The surface this binder covers is a mostly helical patch on a bacterial HTH arsR-type domain-containing protein. Leucine, isoleucine, valine and aromatic side chains make up much of it, with charged residues along one side. The binder is a 68-residue minibinder.

Target sequence: MSMSATLKAIADPMRRSILELLRQGSMSAGDIAQHFPALTQATVSYHLKLLKQADLITETRKKNFIYYELNASVFEEVLTWIYGLGLGDKEHDA

Starting binder: QSISRDIIAFVIEALAVIAKIQEALDKKGDPKEAIKELLEILKKYGSNSKFADFYKRLYNYFKRLLEQ

Predicted complex (target, then binder):
């Protein structure tokens, strides 16, 4: 996981909206597309591909269907990185 | 649970603004508006008592950057 790729993937407001939707639970691409009727299915699939490439979401196979869900471990890694920004002060080493 | 959802929401909002700060610096623009946005996000999530010290330190750090 690259922070540059993660930052690029989150920069798009539509991809942020998809991530917010997935906070409710895992969803198929079709279910996601129903929440964004102004987008084509191809456009939704493209956004999911970019989010997957950035490791922000994972695929989960359940029976014969593919579901997307948030990758909790990546969000925890990013939180730790954000912590590092605030703890770059050497005086806090104790 | 609301704690887990708040952490994910904070990360999404914070990264979006950190990306704006980075873009402004890369283009020799002024990052002050983006830094102010980050301060507002830190205020929004700073009410969590378990992480209050974390949010407060980040707030003070970025506030000092804004004042330079």
């Amino acid at each position: 996981m690259s922070m540059s790729a993660t930052l690029k993937a989150i920069a798009d407001p539509m991809r942020r909206s998809i991530l917010e939707l997935l906070r409710q639970g895992s969803m198929s691409a079709g279910d996601i597309a129903q929440h964004f009727p102004a987008l084509t299915q191809a456009t939704v699939s493209y956004h999911l591909k970019l989010l997957k490439q950035a490791d922000l979401i994972t695929e989960t196979r359940k029976k014969n269907f593919i579901y997307y869900e948030l990758n909790a471990s990546v969000f925890e890694e990013v939180l730790t990185w954000i912590y590092g920004l605030g703890l770059g002060d050497k005086e806090h080493d104790a | 649970q609301s704690i887990s959802r708040d952490i994910i929401a904070f990360v999404i909002e914070a990264l979006a603004v950190i990306a704006k700060i980075q873009e402004a610096l890369d283009k020799k623009g002024d990052p002050k508006e983006a830094i102010k946005e980050l301060l507002e996000i830190l205020k929004k999530y700073g009410s969590n008592s378990k992480f209050a010290d974390f949010y407060k330190r980040l707030y003070n750090y970025f506030k000092r950057l804004l004042e330079q």

All structures and binding effects described here are predicted by computation, and none is measured.

At the start, the binder's first helix lays I7, I8, F10, V11, I12, L15 and I18 across a target surface that includes L7, I10, F75, V78, L79, W81 and I82. From its third helix, F54 and L58 reach target Y83 and I82, respectively. Each trial edits the baseline, meaning the best binder so far.

What happens with L15F+Y61F? Binder L15, in the first helix, rests against target L7, I10 and V78, while Y61, in the third, only grazes target L85. The result is inferior by the score, and the binder can no longer be placed reliably. A rigid ring may be too bulky at position 15, though the lost hydroxyl at 61 could also matter.

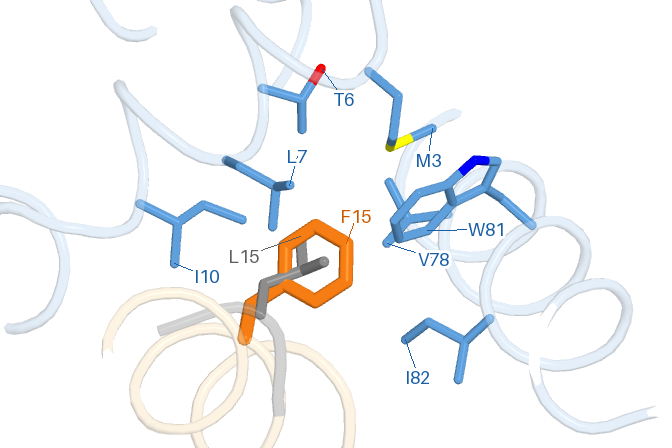
L15F near target L7, I10 and V78, with the old side chain gray, the new one orange and target residues blue. Only one of the repeated predictions is pictured each time, with dashes for its possible hydrogen bonds; some don't hold up in repeat predictions, and the text doesn't count them.

How does R5L+A16R+I18W fare, all in the first helix? Binder R5 makes a backbone hydrogen bond to target R23, A16 touches target R16, and I18 lies against target W81 and I82. By the score it is inferior, with no dependable arrangement of the complex. The new arginine would face a like charge and tryptophan needs much more room than isoleucine, so either might be responsible.

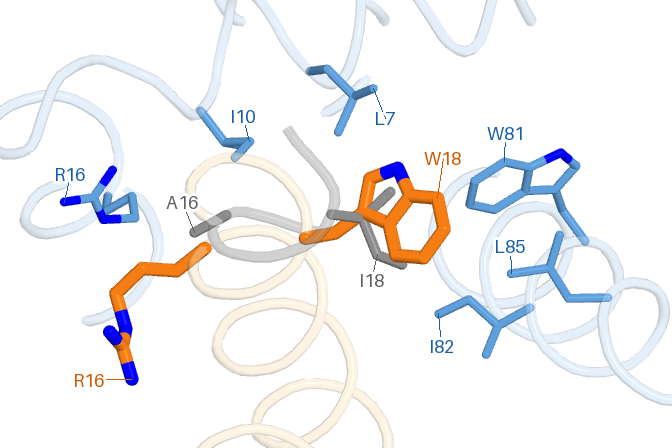
I18W and A16R, with target R16, W81 and I82.

What about I3L+A9L? Binder I3, in the opening loop, has no lasting contact, and A9, in the first helix, just brushes target R23. This design is superior by the score, and both edits enter the baseline. L3 now lies on target F75 and E76, and L9 on target E20 and R23. Even charged side chains have nonpolar carbon stems, and covering them plausibly widens the interface, despite binder R5 now sitting near the like charge of target R23.

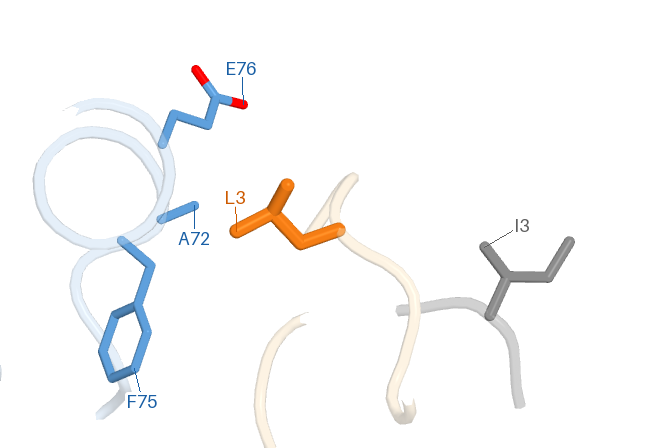
I3L beside target A72, F75 and E76, with the old binder laid onto the new pose.

Where does L9V+L58M lead? Binder L9 covers target E20 and R23, and L58 leans on target I82 and Y83. The pair is inferior by the score. V9 reaches only target R23, M58 trades target Y83 for G86, and binder I12 loses target E20. Thinner packing at either site could account for the decline.

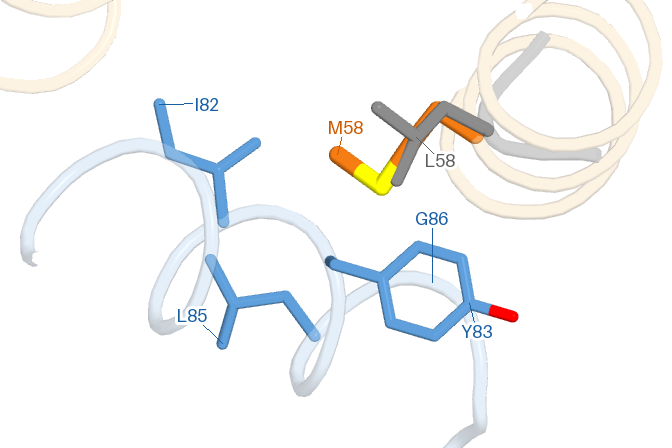
L58M among target I82, Y83, L85 and G86.

How does the third helix take R57M+Y61I? In the baseline, binder R57 rests on target Y83, and Y61 on target L85 and G86. The score rates this far inferior, and no trustworthy placement emerges. One edit removes a charge and the other replaces a broad ring with a side chain branched near the backbone; either may unsettle how this helix meets the target.

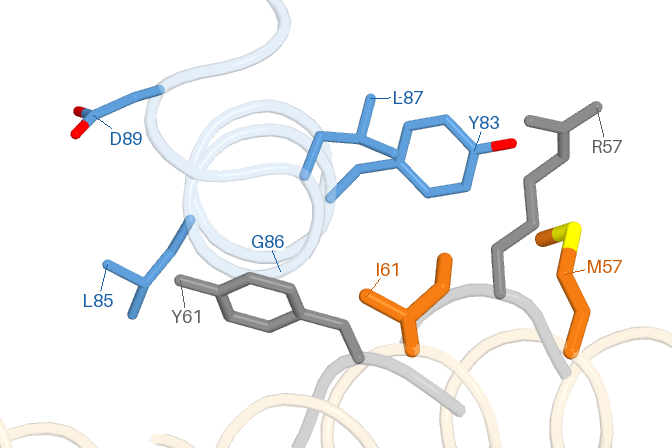
Y61I and R57M, with target Y83, L85 and G86.

What comes of L9E+I12N+Y61R? Binder L9 touches target E20 and R23, I12 sits among target R16, L19, E20 and F75, and Y61 meets target L85 and G86. The design is far inferior by the score, and its position on the target is uncertain. Glutamate at 9 may repel target E20, while asparagine at 12 would bury a polar amide where hydrocarbon sat.

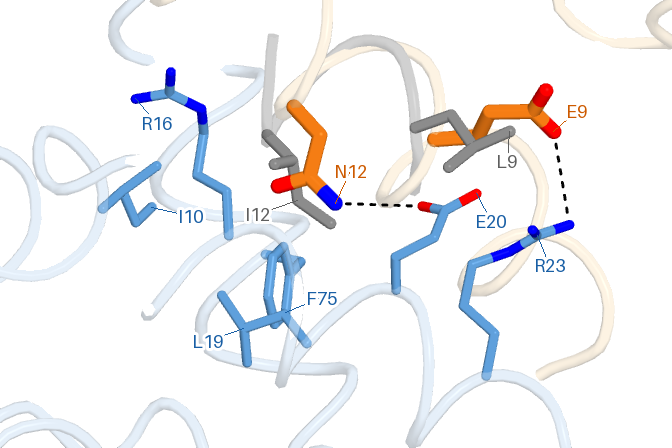
I12N and L9E, with target R16, L19, E20, R23 and F75.

And if the edits are I12M+F62P? Binder I12 has those same neighbours, and F62, in the third helix, touches target L85. By the score the outcome is far inferior, without a credible model of the complex. Proline lacks the backbone hydrogen that a helix needs, making it the natural suspect, so we learn little about methionine at 12.

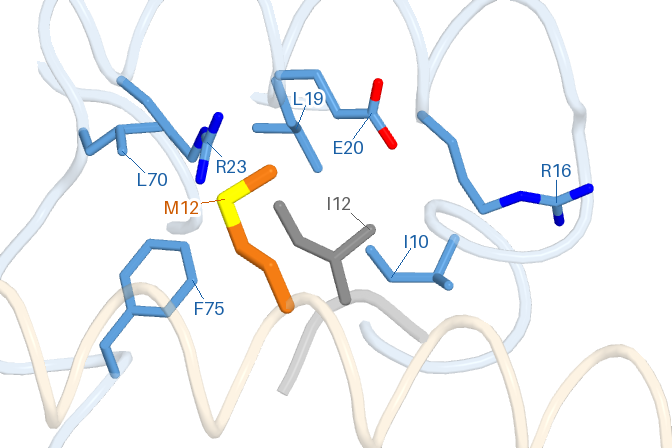
I12M surrounded by target R16, L19, E20 and F75.

What does L3M+I18L do? Binder L3 contacts target F75 and E76, and I18 contacts target W81 and I82. The variant is inferior by the score. Both new side chains keep those partners, while binder R5 settles against target R23 and binder R57 gains a hydrogen bond to target Y83. The contacts do not explain this result.

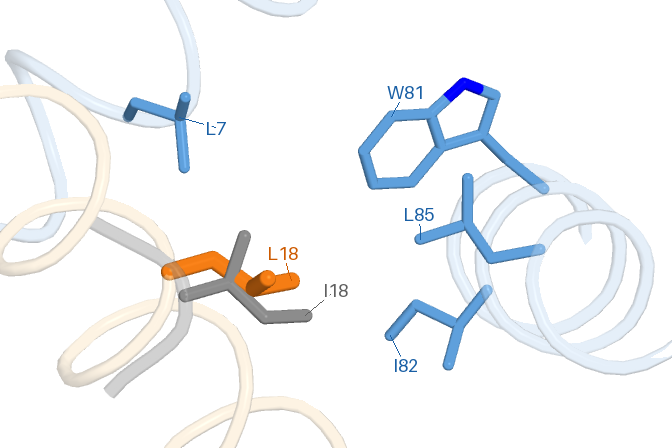
I18L next to target W81 and I82.

What should we expect from V11M+Y61I? Binder V11 nestles among target F75, V78 and L79, and Y61 lies over target L85 and G86. This proves far inferior by the score, and the prediction settles on no clear binding mode. Methionine may overfill the space around valine, but Y61I also appeared in an earlier large loss, so the cause stays open.

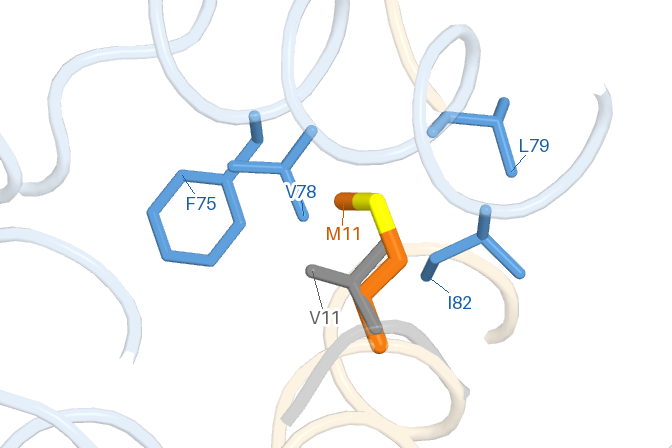
V11M facing target F75, V78, L79 and I82.

How does I8L+Y61A compare? In the baseline, binder I8 touches target L70, and Y61 spans target L85 and G86. By the score, the edited design is inferior. L8 adds target F75 and A61 keeps only target G86, while binder I12 loses target F75 and binder L9 loses target E20. Leucine at 8 may gain its contact at its neighbours' expense.

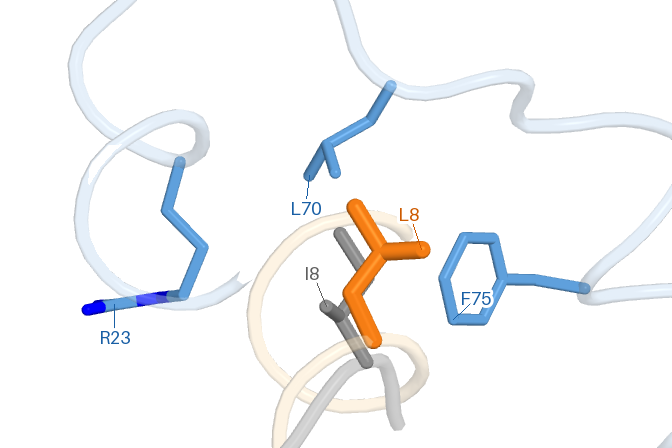
I8L with target R23, L70 and F75.

What follows from M-for-I and R-for-E edits in the first helix, I7M+E13R? Binder I7 rests on target L79, and E13 has no consistent partner. The pair is superior by the score and is carried forward. M7 keeps target L79, and R13 forms a salt bridge with target E20. Binder R5 also exchanges its like-charge approach to target R23 for a hydrogen bond to that residue's backbone. Offering target E20 an opposite charge is the likeliest benefit, although the edits arrive together.

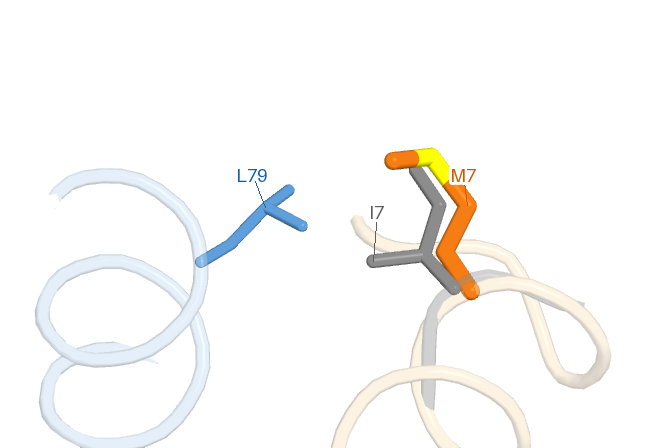
I7M beside target L79.

What is the effect of L3R+L9N+R64N? Binder L3 covers target F75 and E76, L9 covers target E20 and R23, and R64, in the third helix, holds no regular contact. The score places this far inferior to the baseline, and the docking becomes unreliable. Making both leucines polar probably gives up useful nonpolar coverage, even with an acidic target residue near the new arginine.

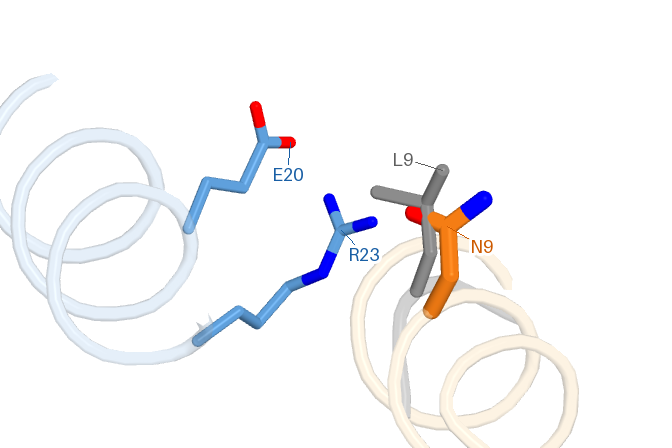
L9N beside target E20 and R23.

How about L3M+L15V? Binder L3 sits on target F75 and E76, and L15 on target L7, I10 and V78. The result is about level by the score, so the baseline stands. M3 adds target L79, V15 lets go of target V78, and binder I12 loses target I10. Both positions may tolerate these hydrophobic replacements, or a gain may offset a loss.

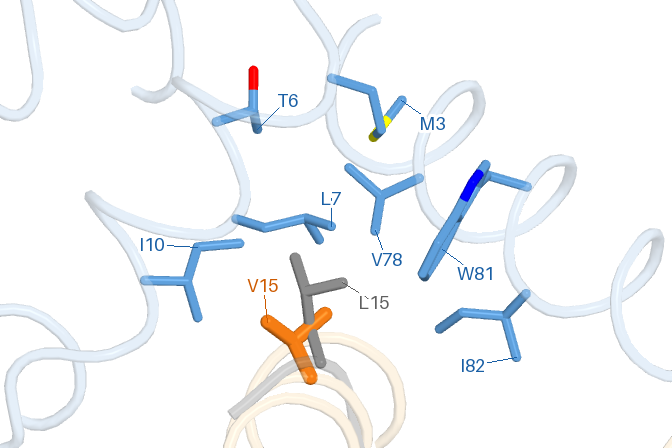
L15V with target L7, I10 and V78.

Where does M7I+L9Q land? Binder M7 touches target L79, and L9 touches target E20 and R23. It is roughly equal by the score and is not kept. I7 retains target L79, Q9 retains only target R23, and binder R5 gains a backbone hydrogen bond to that arginine. Restoring isoleucine with little effect suggests that R13 drove the earlier gain, and with R13 engaging target E20, leucine at 9 may be dispensable.

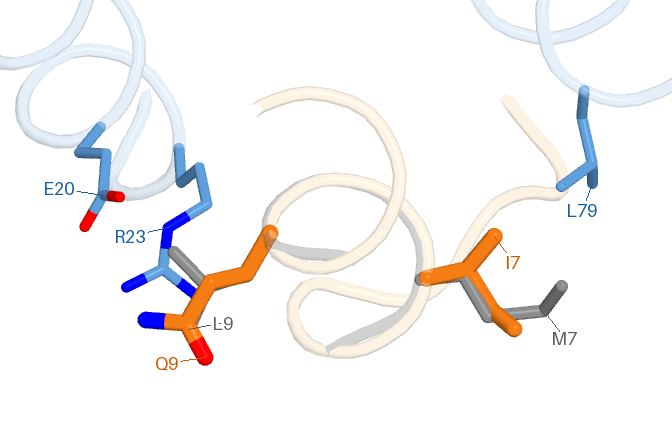
L9Q and M7I, with target E20, R23 and L79.

What do we get from A16G+Y55N+K56R? Binder A16 touches target R16, while Y55 and K56, in the third helix, have no stable target contact. The design is far superior by the score, and all three edits join the baseline. N55 rests against target Y83 and hydrogen-bonds to it, G16 skims target I10 and R16, and R56 stays unengaged. Binder L3 gains target L79 and binder F10 gains target Y83, though some contacts lapse, including binder Y61 with target L85. The new hydrogen bond is an attractive explanation, and glycine may let the first helix reseat, but no edit is tested alone.

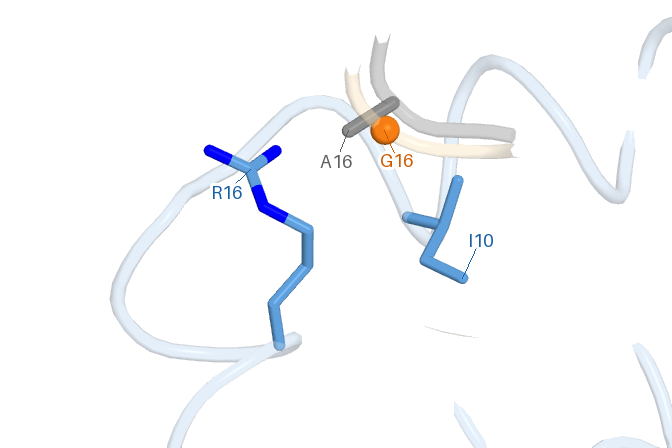
A16G opposite target I10 and R16.

How does this baseline respond to L3A+L15M+L58M? Binder L3 touches target F75, E76 and L79; L15 sits among target M3, L7, I10, V78, W81 and I82; and L58 meets target I82, Y83 and L85. By the score, the variant is far inferior. A3 hardly reaches the target, M15 keeps most of its partners, and M58 touches only target G86. Binder N55 also loses its hold on target Y83. The damage therefore seems to lie mainly at positions 3 and 58.

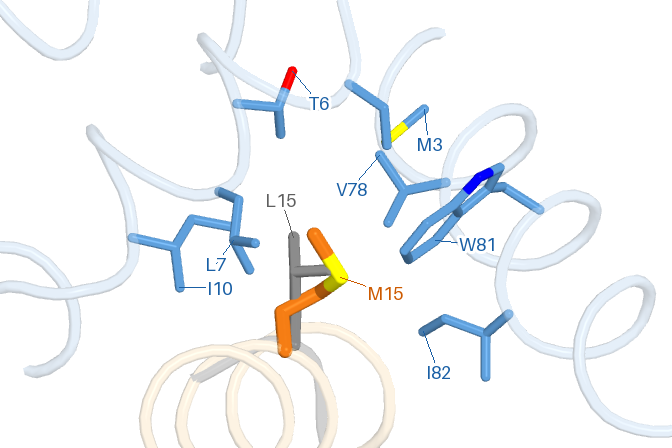
L15M among target L7, I10, V78, W81 and I82.

What happens under L15V+Y61A? Binder L15 occupies that same hydrophobic pocket, and Y61 now lies on target G86 and D89. The score is essentially unchanged, and the baseline stays. V15 keeps target L7, I10 and I82, A61 merely grazes target G86, and binder F10 and V11 both pick up target I82. Neighbours may be compensating for the smaller side chain, and tyrosine at 61 appears inessential here.

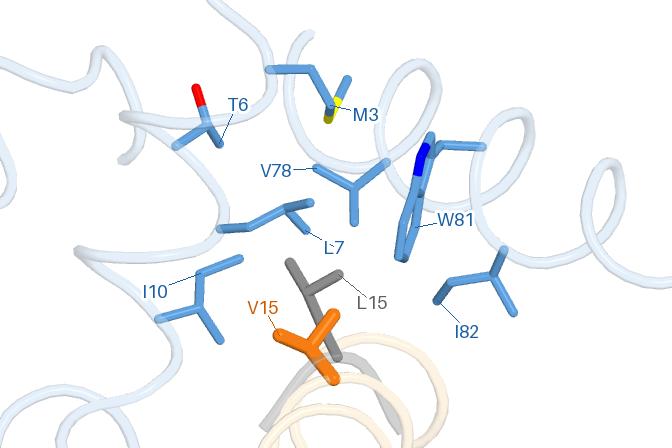
L15V amid target L7, I10, W81 and I82.

What does V11A+R64K bring? Binder V11 contacts target F75, V78 and L79, and in this baseline R64 forms a salt bridge with target D89. The pair is inferior by the score. A11 reaches only target L79, K64 finds no steady partner, and binder F51, in a loop, loses target L79. Alanine probably underfills the site, and lysine, despite its matching charge, does not reproduce arginine's bridge.

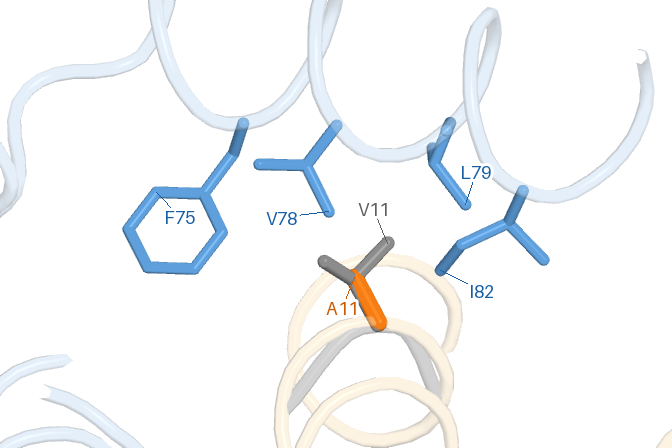
V11A facing target F75, V78 and L79.

How does F10L+V11T turn out? Binder F10 lies across target L79 and Y83, next to V11 on target F75, V78 and L79. It is far inferior by the score. L10 has no lasting contact and T11 loses target L79, as does binder F51, while binder L15 loses target L7 and W81. Removing the ring and putting a hydroxyl into a nonpolar site likely loosen the middle of the interface, in proportions we cannot separate.

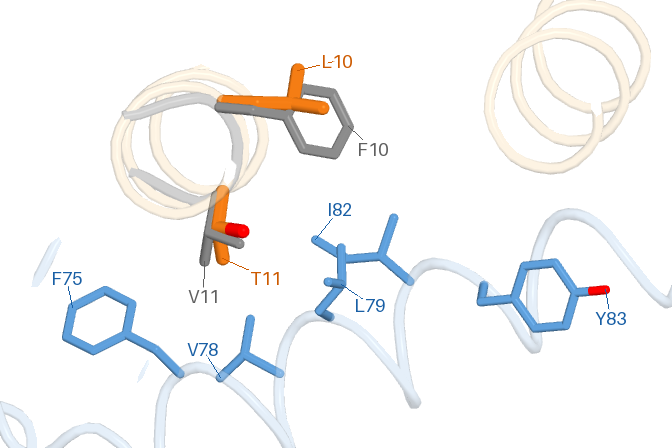
V11T and F10L, with target F75, V78, L79 and Y83.

The best design overall carries I3L+I7M+A9L+E13R+A16G+Y55N+K56R. It is far superior to the start by the score, and its interface is predicted with confidence.

Final binder: QSLSRDMILFVIRALGVIAKIQEALDKKGDPKEAIKELLEILKKYGSNSKFADFNRRLYNYFKRLLEQ

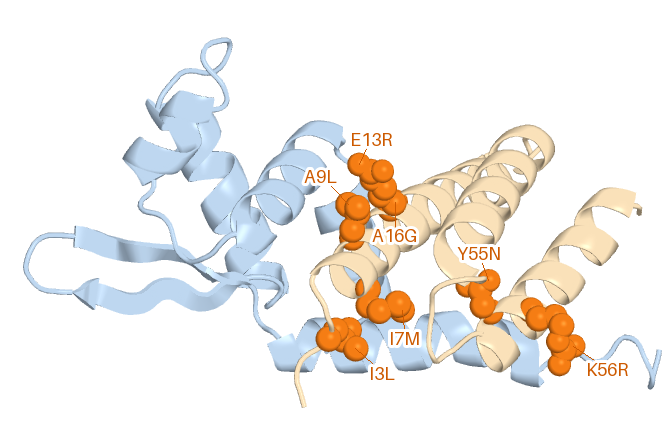
The whole final complex, with the target pale blue, the binder pale orange and side chains that differ from the start as orange spheres.

So what does this target want from a binder? The predictions favor a closely fitted hydrophobic helix face, with binder F10, V11, I12, L15 and I18 over target L7, I10, F75, V78, L79, W81 and I82. They favor keeping the ring at 10, valine at 11 and isoleucine at 8, 12 and 18, while position 15 accepts leucine or valine. Around that core, they favor leucine or perhaps methionine at binder position 3 for target F75, leucine or glutamine at 9 for target R23, and arginine at 13 opposite target E20. On the third helix, the preferred design has N55 and L58 against target Y83 and R64 paired with target D89, accompanied by glycine at 16 in the first helix.

The predictions disfavor designs with polar residues at binder positions 11 or 12, added bulk at 11, 15 or 18, methionine at 58, alanine or arginine at 3, like charges facing target R16 or E20, or proline within the third helix. Because every trial combines edits, each of these single-position preferences remains an inference.